Interviewer: The target is aspartyl/glutamyl-tRNA(Asn/Gln) amidotransferase subunit B from an Omnitrophica bacterium.

Its sequence, possibly a single domain, is: MAKDILVEMIETGKSPQEIVRQKGLSQISNSDEIEKIVDKVIEENTKSVSDFKNGKEKAIIFLVGQVMAKTKGKANPKMVNEVLRKKLSKGG

The starting minibinder is: SNNMTSSEKDLEKIRKVLRKILRKKLKEIGLKGLIENAEKIADELKDSFFDMLKLSEFKGEDKERLKKIIKYILLYYINQFIIEQLKKAANQ

The two are predicted to dock like this:
């Protein structure tokens, strides 16, 4: 139960969305935006990309991490992983 | 797809284990405490999650890079949990 925040919302009139924005909690959920960031990470990290394509499965974690670092933890890592695998598998 | 890749399994394990920890922390420090300390919590937990994922094959500089990557993945899931709790509070 998050009673401390409920009290703040009542006293200030702030919505959850306003608190999310003010506290910097906003997350990136737009697939087009994630795709652009992933494209840039692929371009910037050719060694990790080559390692993954050569069968080093764990190399994808470094690529996911680069997207996470570039977005300061705001990108959905599951979506990032899905986009990375799609692009690196089809890029043949 | 019904088949999970290694990276999908790792991300899901992080999410599930972290949520158990966050439920306890919510009771201990409240939602305001989680919001104010999200990055600190991620930083404090990165080493144990590195160990949990059995990434011991990575040494030296790669080990430290992976820990930073894990920190940002944790931060995403901490903030996701916070947003969920804010929405629940608004519905009460």
């Amino acid at each position: 139960m998050a009673k401390d925040i409920l009290v703040e919302m009542i006293e200030t009139g702030k919505s959850p969305q306003e608190i999310v924005r003010q506290k910097g909690l906003s997350q990136i959920s737009n697939s087009d935006e994630i795709e652009k960031i992933v494209d840039k990470v692929i371009e910037e990290n050719t060694k990790s990309v080559s390692d993954f394509k050569n069968g080093k499965e764990k190399a994808i974690i470094f690529l996911v991490g680069q997207v996470m670092a570039k977005t300061k933890g705001k990108a959905n890592p599951k979506m990032v992983n899905e986009v990375l695998r799609k692009k690196l598998s089809k890029g043949g | 797809s019904n088949n999970m890749t290694s990276s999908e399994k790792d991300l899901e394990k992080i999410r599930k284990v972290l949520r158990k920890i966050l439920r306890k922390k919510l009771k201990e420090i409240g939602l305001k405490g989680l919001i104010e300390n999200a990055e600190k919590i991620a930083d404090e937990l990165k080493d144990s999650f590195f160990d949990m994922l059995k990434l011991s094959e990575f040494k030296g500089e790669d080990k430290e890079r992976l820990k930073k990557i894990i920190k940002y993945i944790l931060l995403y899931y901490i903030n996701q949990f916070i947003i969920e709790q804010l929405k629940k509070a608004a519905n009460q």

Designer: All structures are predicted, and each binding outcome is computed from them rather than measured.

Interviewer: What does K87E do, in the binder's third helix?

Designer: This mutant is expected to be a stronger binder and becomes the working design. K87 has no consistent partner, and E87 only grazes target P16, so the contacts don't really explain the gain.

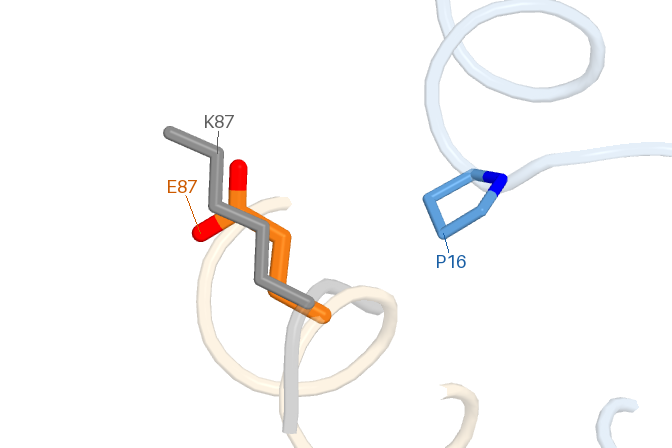
K87E is shown beside target P16, with the old side chain gray, the new one orange and the target blue. Dashes in these pictures mark polar contacts in a single prediction; some don't hold up in repeat predictions, and the text doesn't count them.

Interviewer: And L31F+F58Y+N79S+E87Q?

Designer: Predicted binding is weaker, so these edits are dropped. In the binder, F31 adds target A2 and Q87 rests against target P16, but loop residue Y58 loses target F62 and S79 loosens from target L25. No single edit can be blamed.

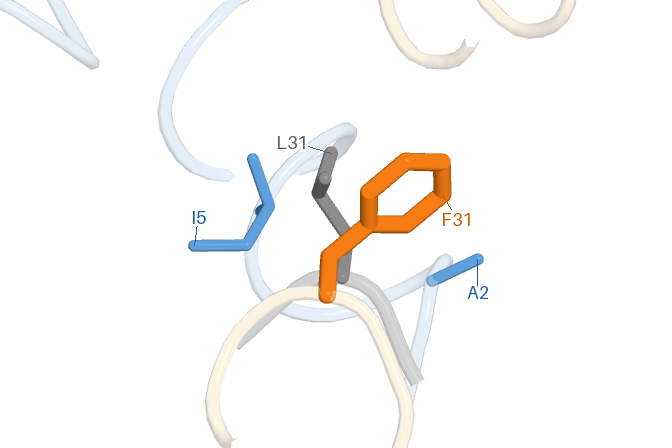
L31F is shown with target A2 and I5.

Interviewer: How about R65K, in the third helix?

Designer: Expected binding is about the same, and R65 stays. Arginine lies against target F62 while lysine finds no lasting partner, suggesting that this contact contributes little.

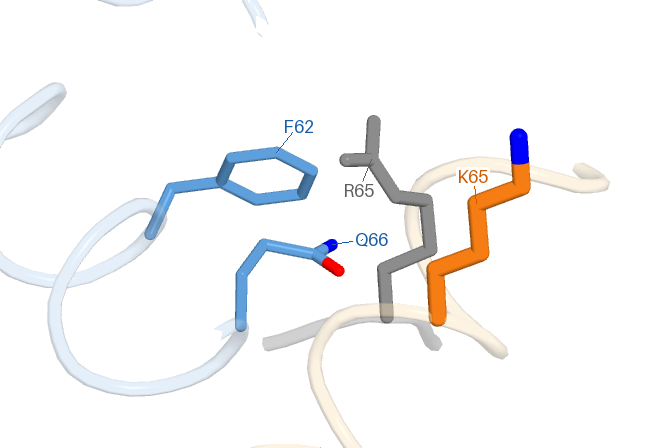
R65K is shown with target F62 and Q66.

Interviewer: What if K32E reverses a charge in the second helix?

Designer: That is expected to give a weaker binder, so K32 remains. Lysine nestles against target D4 and I5, whereas glutamate only skims target K3 and I5. The looser fit may matter in this version of the design.

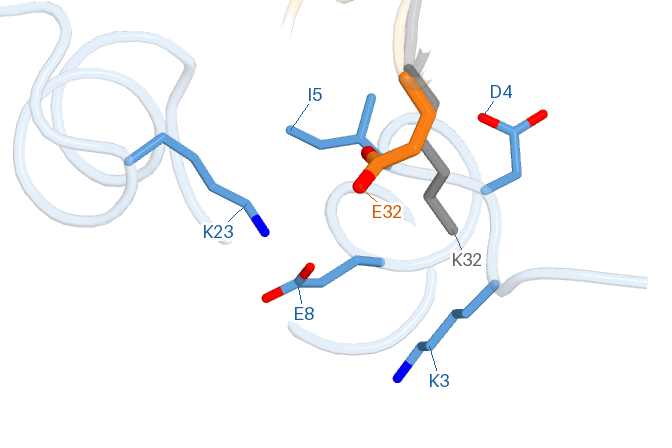
K32E is shown with target K3, D4, I5 and E8.

Interviewer: And I82W, in the third helix?

Designer: A much weaker binder is predicted, and I82 stays. Isoleucine just brushes target L25; tryptophan presses against target I5, V20 and L25. However, binder K32, N79 and L86 lose contact with target I5, L25 and I19, respectively. The bulky ring probably displaces its neighbors.

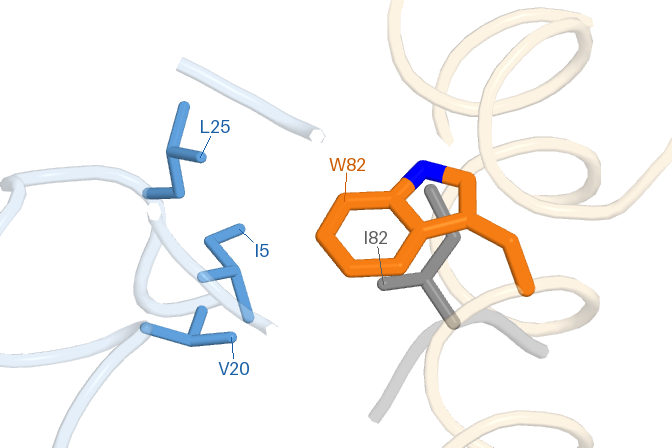
I82W is shown with target I5, V20 and L25.

Interviewer: What about L66Y, earlier in that helix?

Designer: It is expected to bind more strongly and joins K87E in the working design. Both side chains meet target F62, and binder I73 now reaches target G65. An aromatic ring may suit that phenylalanine better than leucine does.

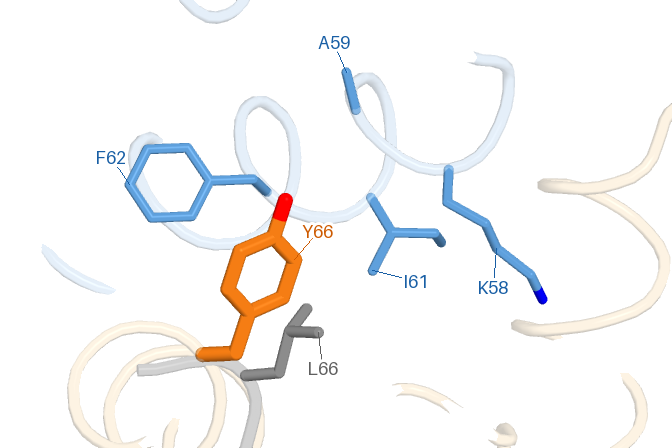
L66Y is shown with target K58, A59, I61 and F62.

Interviewer: How does Y72R fare, in the same helix?

Designer: Predicted binding is far weaker, so Y72 stays. Tyrosine covers target M68, A69, K72 and G73, while arginine keeps only M68 and A69. Binder I73 and Y76 also lose some packing. A flat ring probably fits better here than a flexible positive side chain near a target lysine.

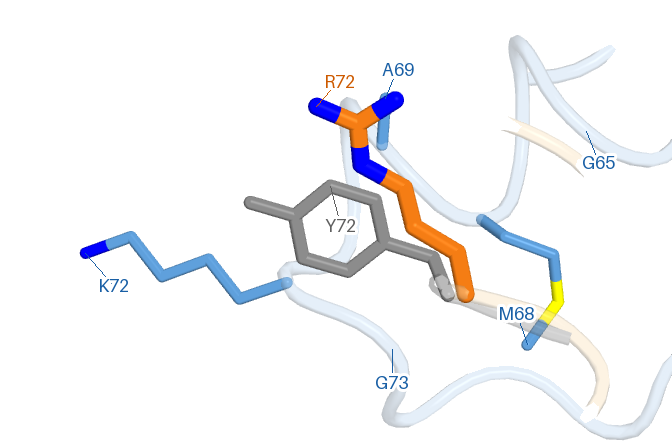
Y72R is shown with target M68, A69, K72 and G73.

Interviewer: And T5S, in the binder's opening loop?

Designer: No real change in binding is expected, and T5 remains. Both residues touch and hydrogen-bond to target R85. They share a hydroxyl, and threonine's extra methyl appears dispensable.

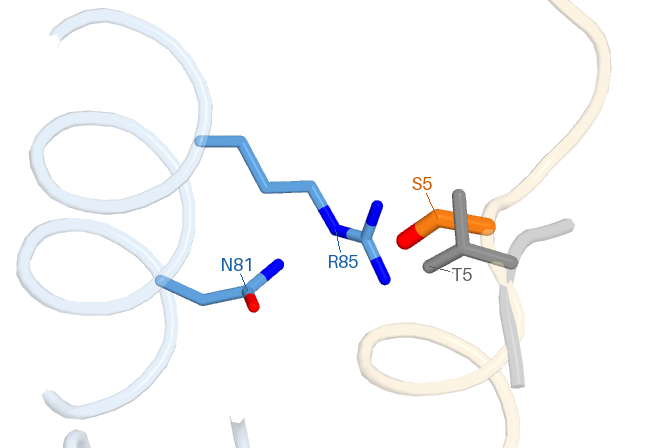
T5S is shown with target N81 and R85.

Interviewer: What does L31Y do, in the second helix?

Designer: The mutant should bind about equally well by prediction, so L31 stays. Tyrosine keeps the contact with target I5 and the backbone hydrogen bond to target D4. It loses target A2 but hydrogen-bonds to target E8, perhaps an even trade.

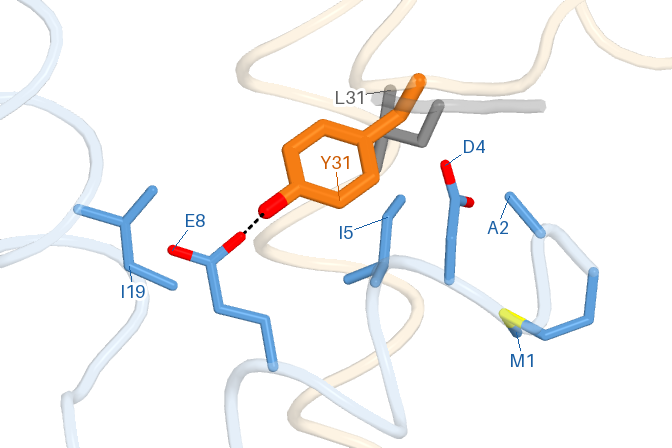
L31Y is shown with target A2, D4, I5 and E8.

Interviewer: And I69V+N79Q+Q80L+L86K, all in the third helix?

Designer: This is expected to be a weaker binder and is set aside. Binder K86 loses leucine's contacts with target I5 and I19, Q79 loosens from target L25, and the binder shifts position. A charge probably suits that hydrophobic patch poorly, though L86K isn't tested alone.

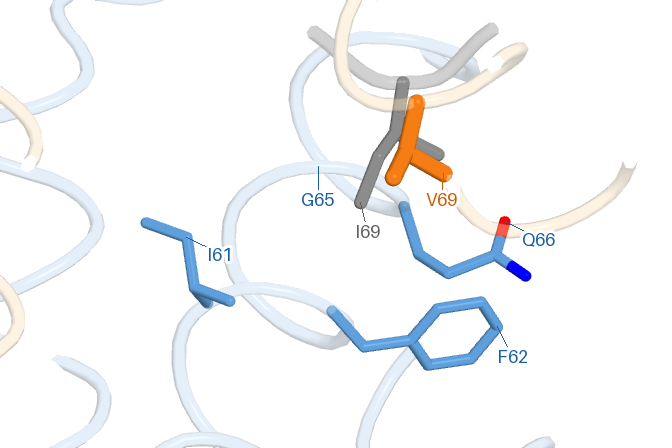
I69V is shown with target F62, G65 and Q66.

Interviewer: What about D10E+F58E+R65F+Y77F?

Designer: Expected binding falls sharply, so none is kept. In the binder's first helix, E10 lacks aspartate's salt bridge to target K58 and hardly meets target I61. Binder E58 pairs with target K56 but gives up the ring's contact with target K58. Losses around that lysine may contribute, but the edits can't be separated.

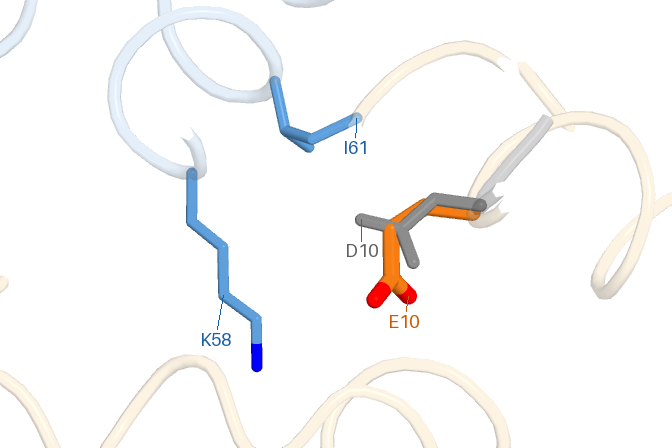
D10E is shown with target K58 and I61.

Interviewer: And N79R, in the third helix?

Designer: Predicted binding is essentially unchanged, and N79 stays. Arginine retains target L25 and hydrogen-bonds to the backbone of target K72, but nearby target K74 is also positive, which may cancel any benefit.

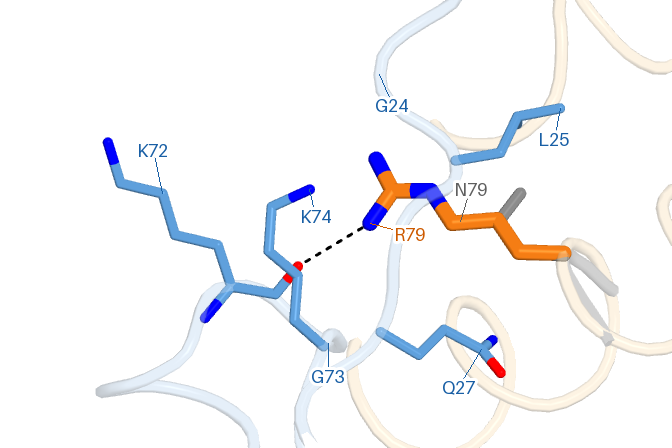
N79R is shown with target L25, K72 and K74.

Interviewer: What does K32E do now that the working design has Y66?

Designer: This time a comparable binder is expected, and K32 remains. Glutamate again only skims target K3 and I5, giving up lysine's closer fit and backbone hydrogen bond to target D4. The contacts don't explain why the earlier penalty disappears.

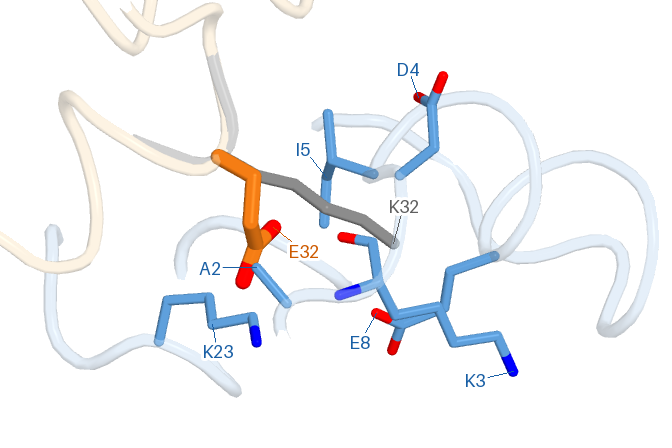
K32E is shown with target K3, D4, I5 and E8.

Interviewer: How about I73S, in the third helix?

Designer: It is expected to be a far weaker binder, so I73 stays. Isoleucine sits against target G65 and M68, while serine scarcely reaches M68. A small polar side chain probably leaves this nonpolar spot unfilled.

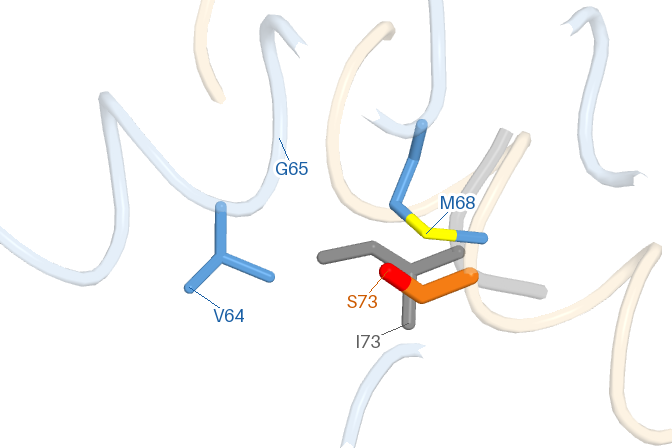
I73S is shown with target V64, G65 and M68.

Interviewer: And E8G+L31F+Y77K+A89K?

Designer: The prediction is much weaker binding, and all are discarded. In the working design, L31 meets target A2 and I5, and Y77 meets target P77. The mutant can't be placed reliably on the target, so its contacts offer no explanation.

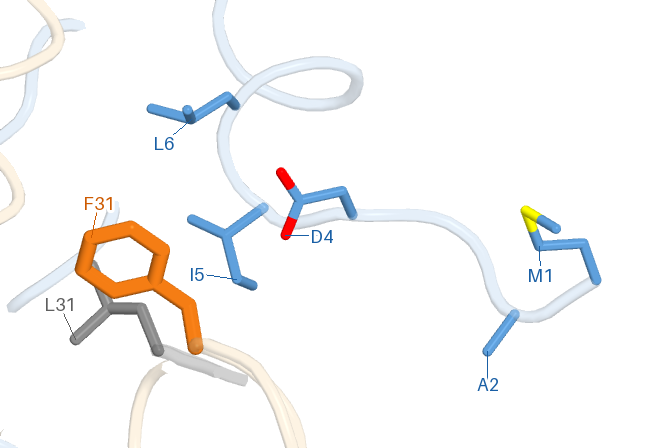
L31F is shown with target A2, D4 and I5.

Interviewer: What happens with D10N+L31Y+I73L+I83V?

Designer: A much weaker binder is expected here too, leaving the working design unchanged. Neutral binder N10 loses the salt bridge to target K58, L73 trades target G65 for P77, and V83 loses target Q27. L31Y alone is neutral, which points to the other edits or their combination.

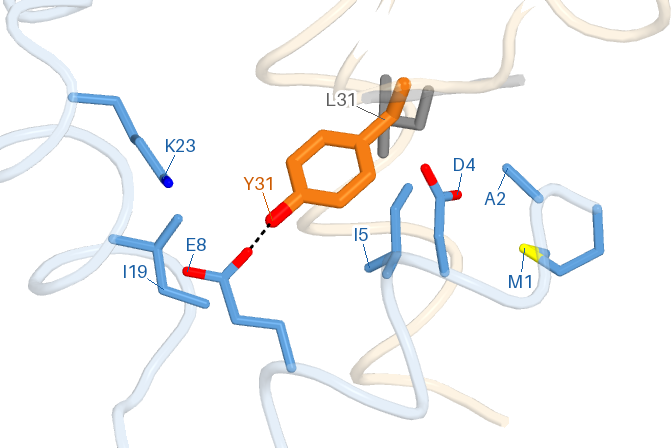
L31Y is shown with target A2, D4, I5 and E8.

Interviewer: And F58Y+R65K+I69G+A89L?

Designer: This mutant is expected to be a stronger binder and becomes the working design. Binder L89 settles against target A2 and I5, where alanine only grazes the surface, and K65 adds a backbone hydrogen bond to target Q66. Binder Y58 and G69 make lighter contacts than before, yet Y66 gains target I61 and a hydrogen bond to the backbone of target K58, while I73 gains target V64. Glycine may let the helices sit closer, but no edit earns the credit alone.

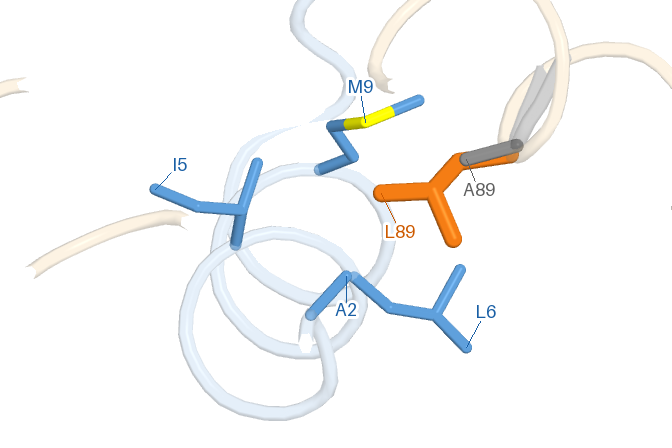
A89L is shown with target A2, I5, L6 and M9.

Interviewer: What about K32R, in the second helix?

Designer: Expected binding stays level, so K32 is retained. Both long, positive side chains lean on target I5 and appear interchangeable.

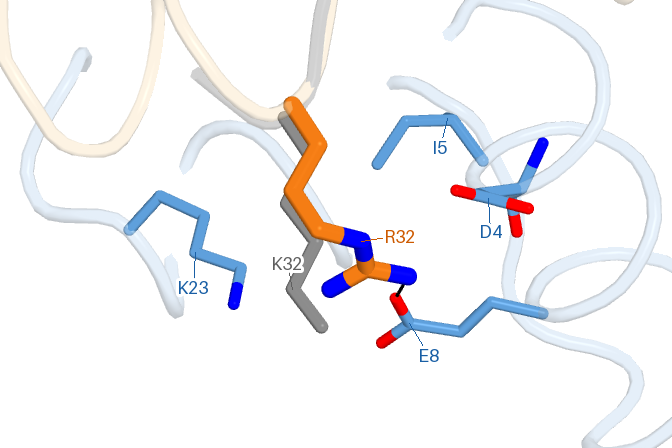
K32R is shown with target D4, I5, E8 and K23.

Interviewer: Which design comes out best overall?

Designer: The one carrying F58Y+R65K+L66Y+I69G+K87E+A89L. It is expected to be a much stronger binder than the starting design, and its interface is predicted with confidence.

Its sequence is: SNNMTSSEKDLEKIRKVLRKILRKKLKEIGLKGLIENAEKIADELKDSFFDMLKLSEYKGEDKEKYKKGIKYILLYYINQFIIEQLEKLANQ

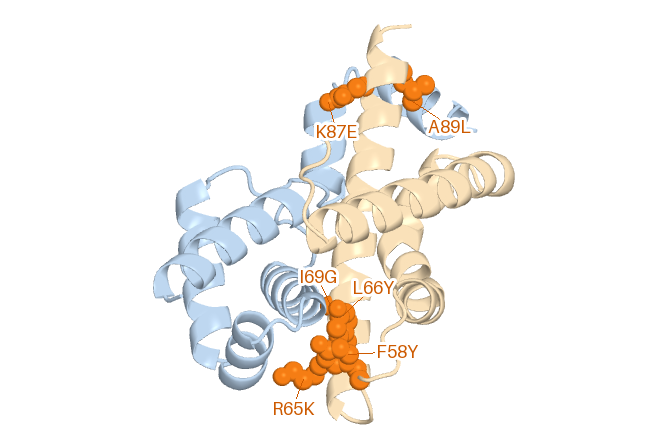
The final complex shows the target in pale blue and the binder in pale orange, with side chains that differ from the start as orange spheres.

Interviewer: What does this target want from a binder?

Designer: The predictions favor aromatic and hydrophobic side chains along the binder's third helix. Single edits support tyrosine at 66 against target F62, tyrosine at 72 over target M68 through G73, and isoleucine at 73 against target M68. Binder Y76 spreads across the adjoining target loop, though no edit tests it.

Combined edits suggest, less firmly, leucines at binder 86 and 89 for the patch around target I5 and I19, and aspartate at binder 10 for target K58. Hydroxyl-bearing residues at binder 5 and 7 hydrogen-bond to target R85, and binder positions 31, 32, 65 and 79 tolerate some variation.

The predictions disfavor tryptophan at binder 82, arginine at 72 and serine at 73, which argues against crowding the area around target L25 or putting charged or small polar side chains against target M68.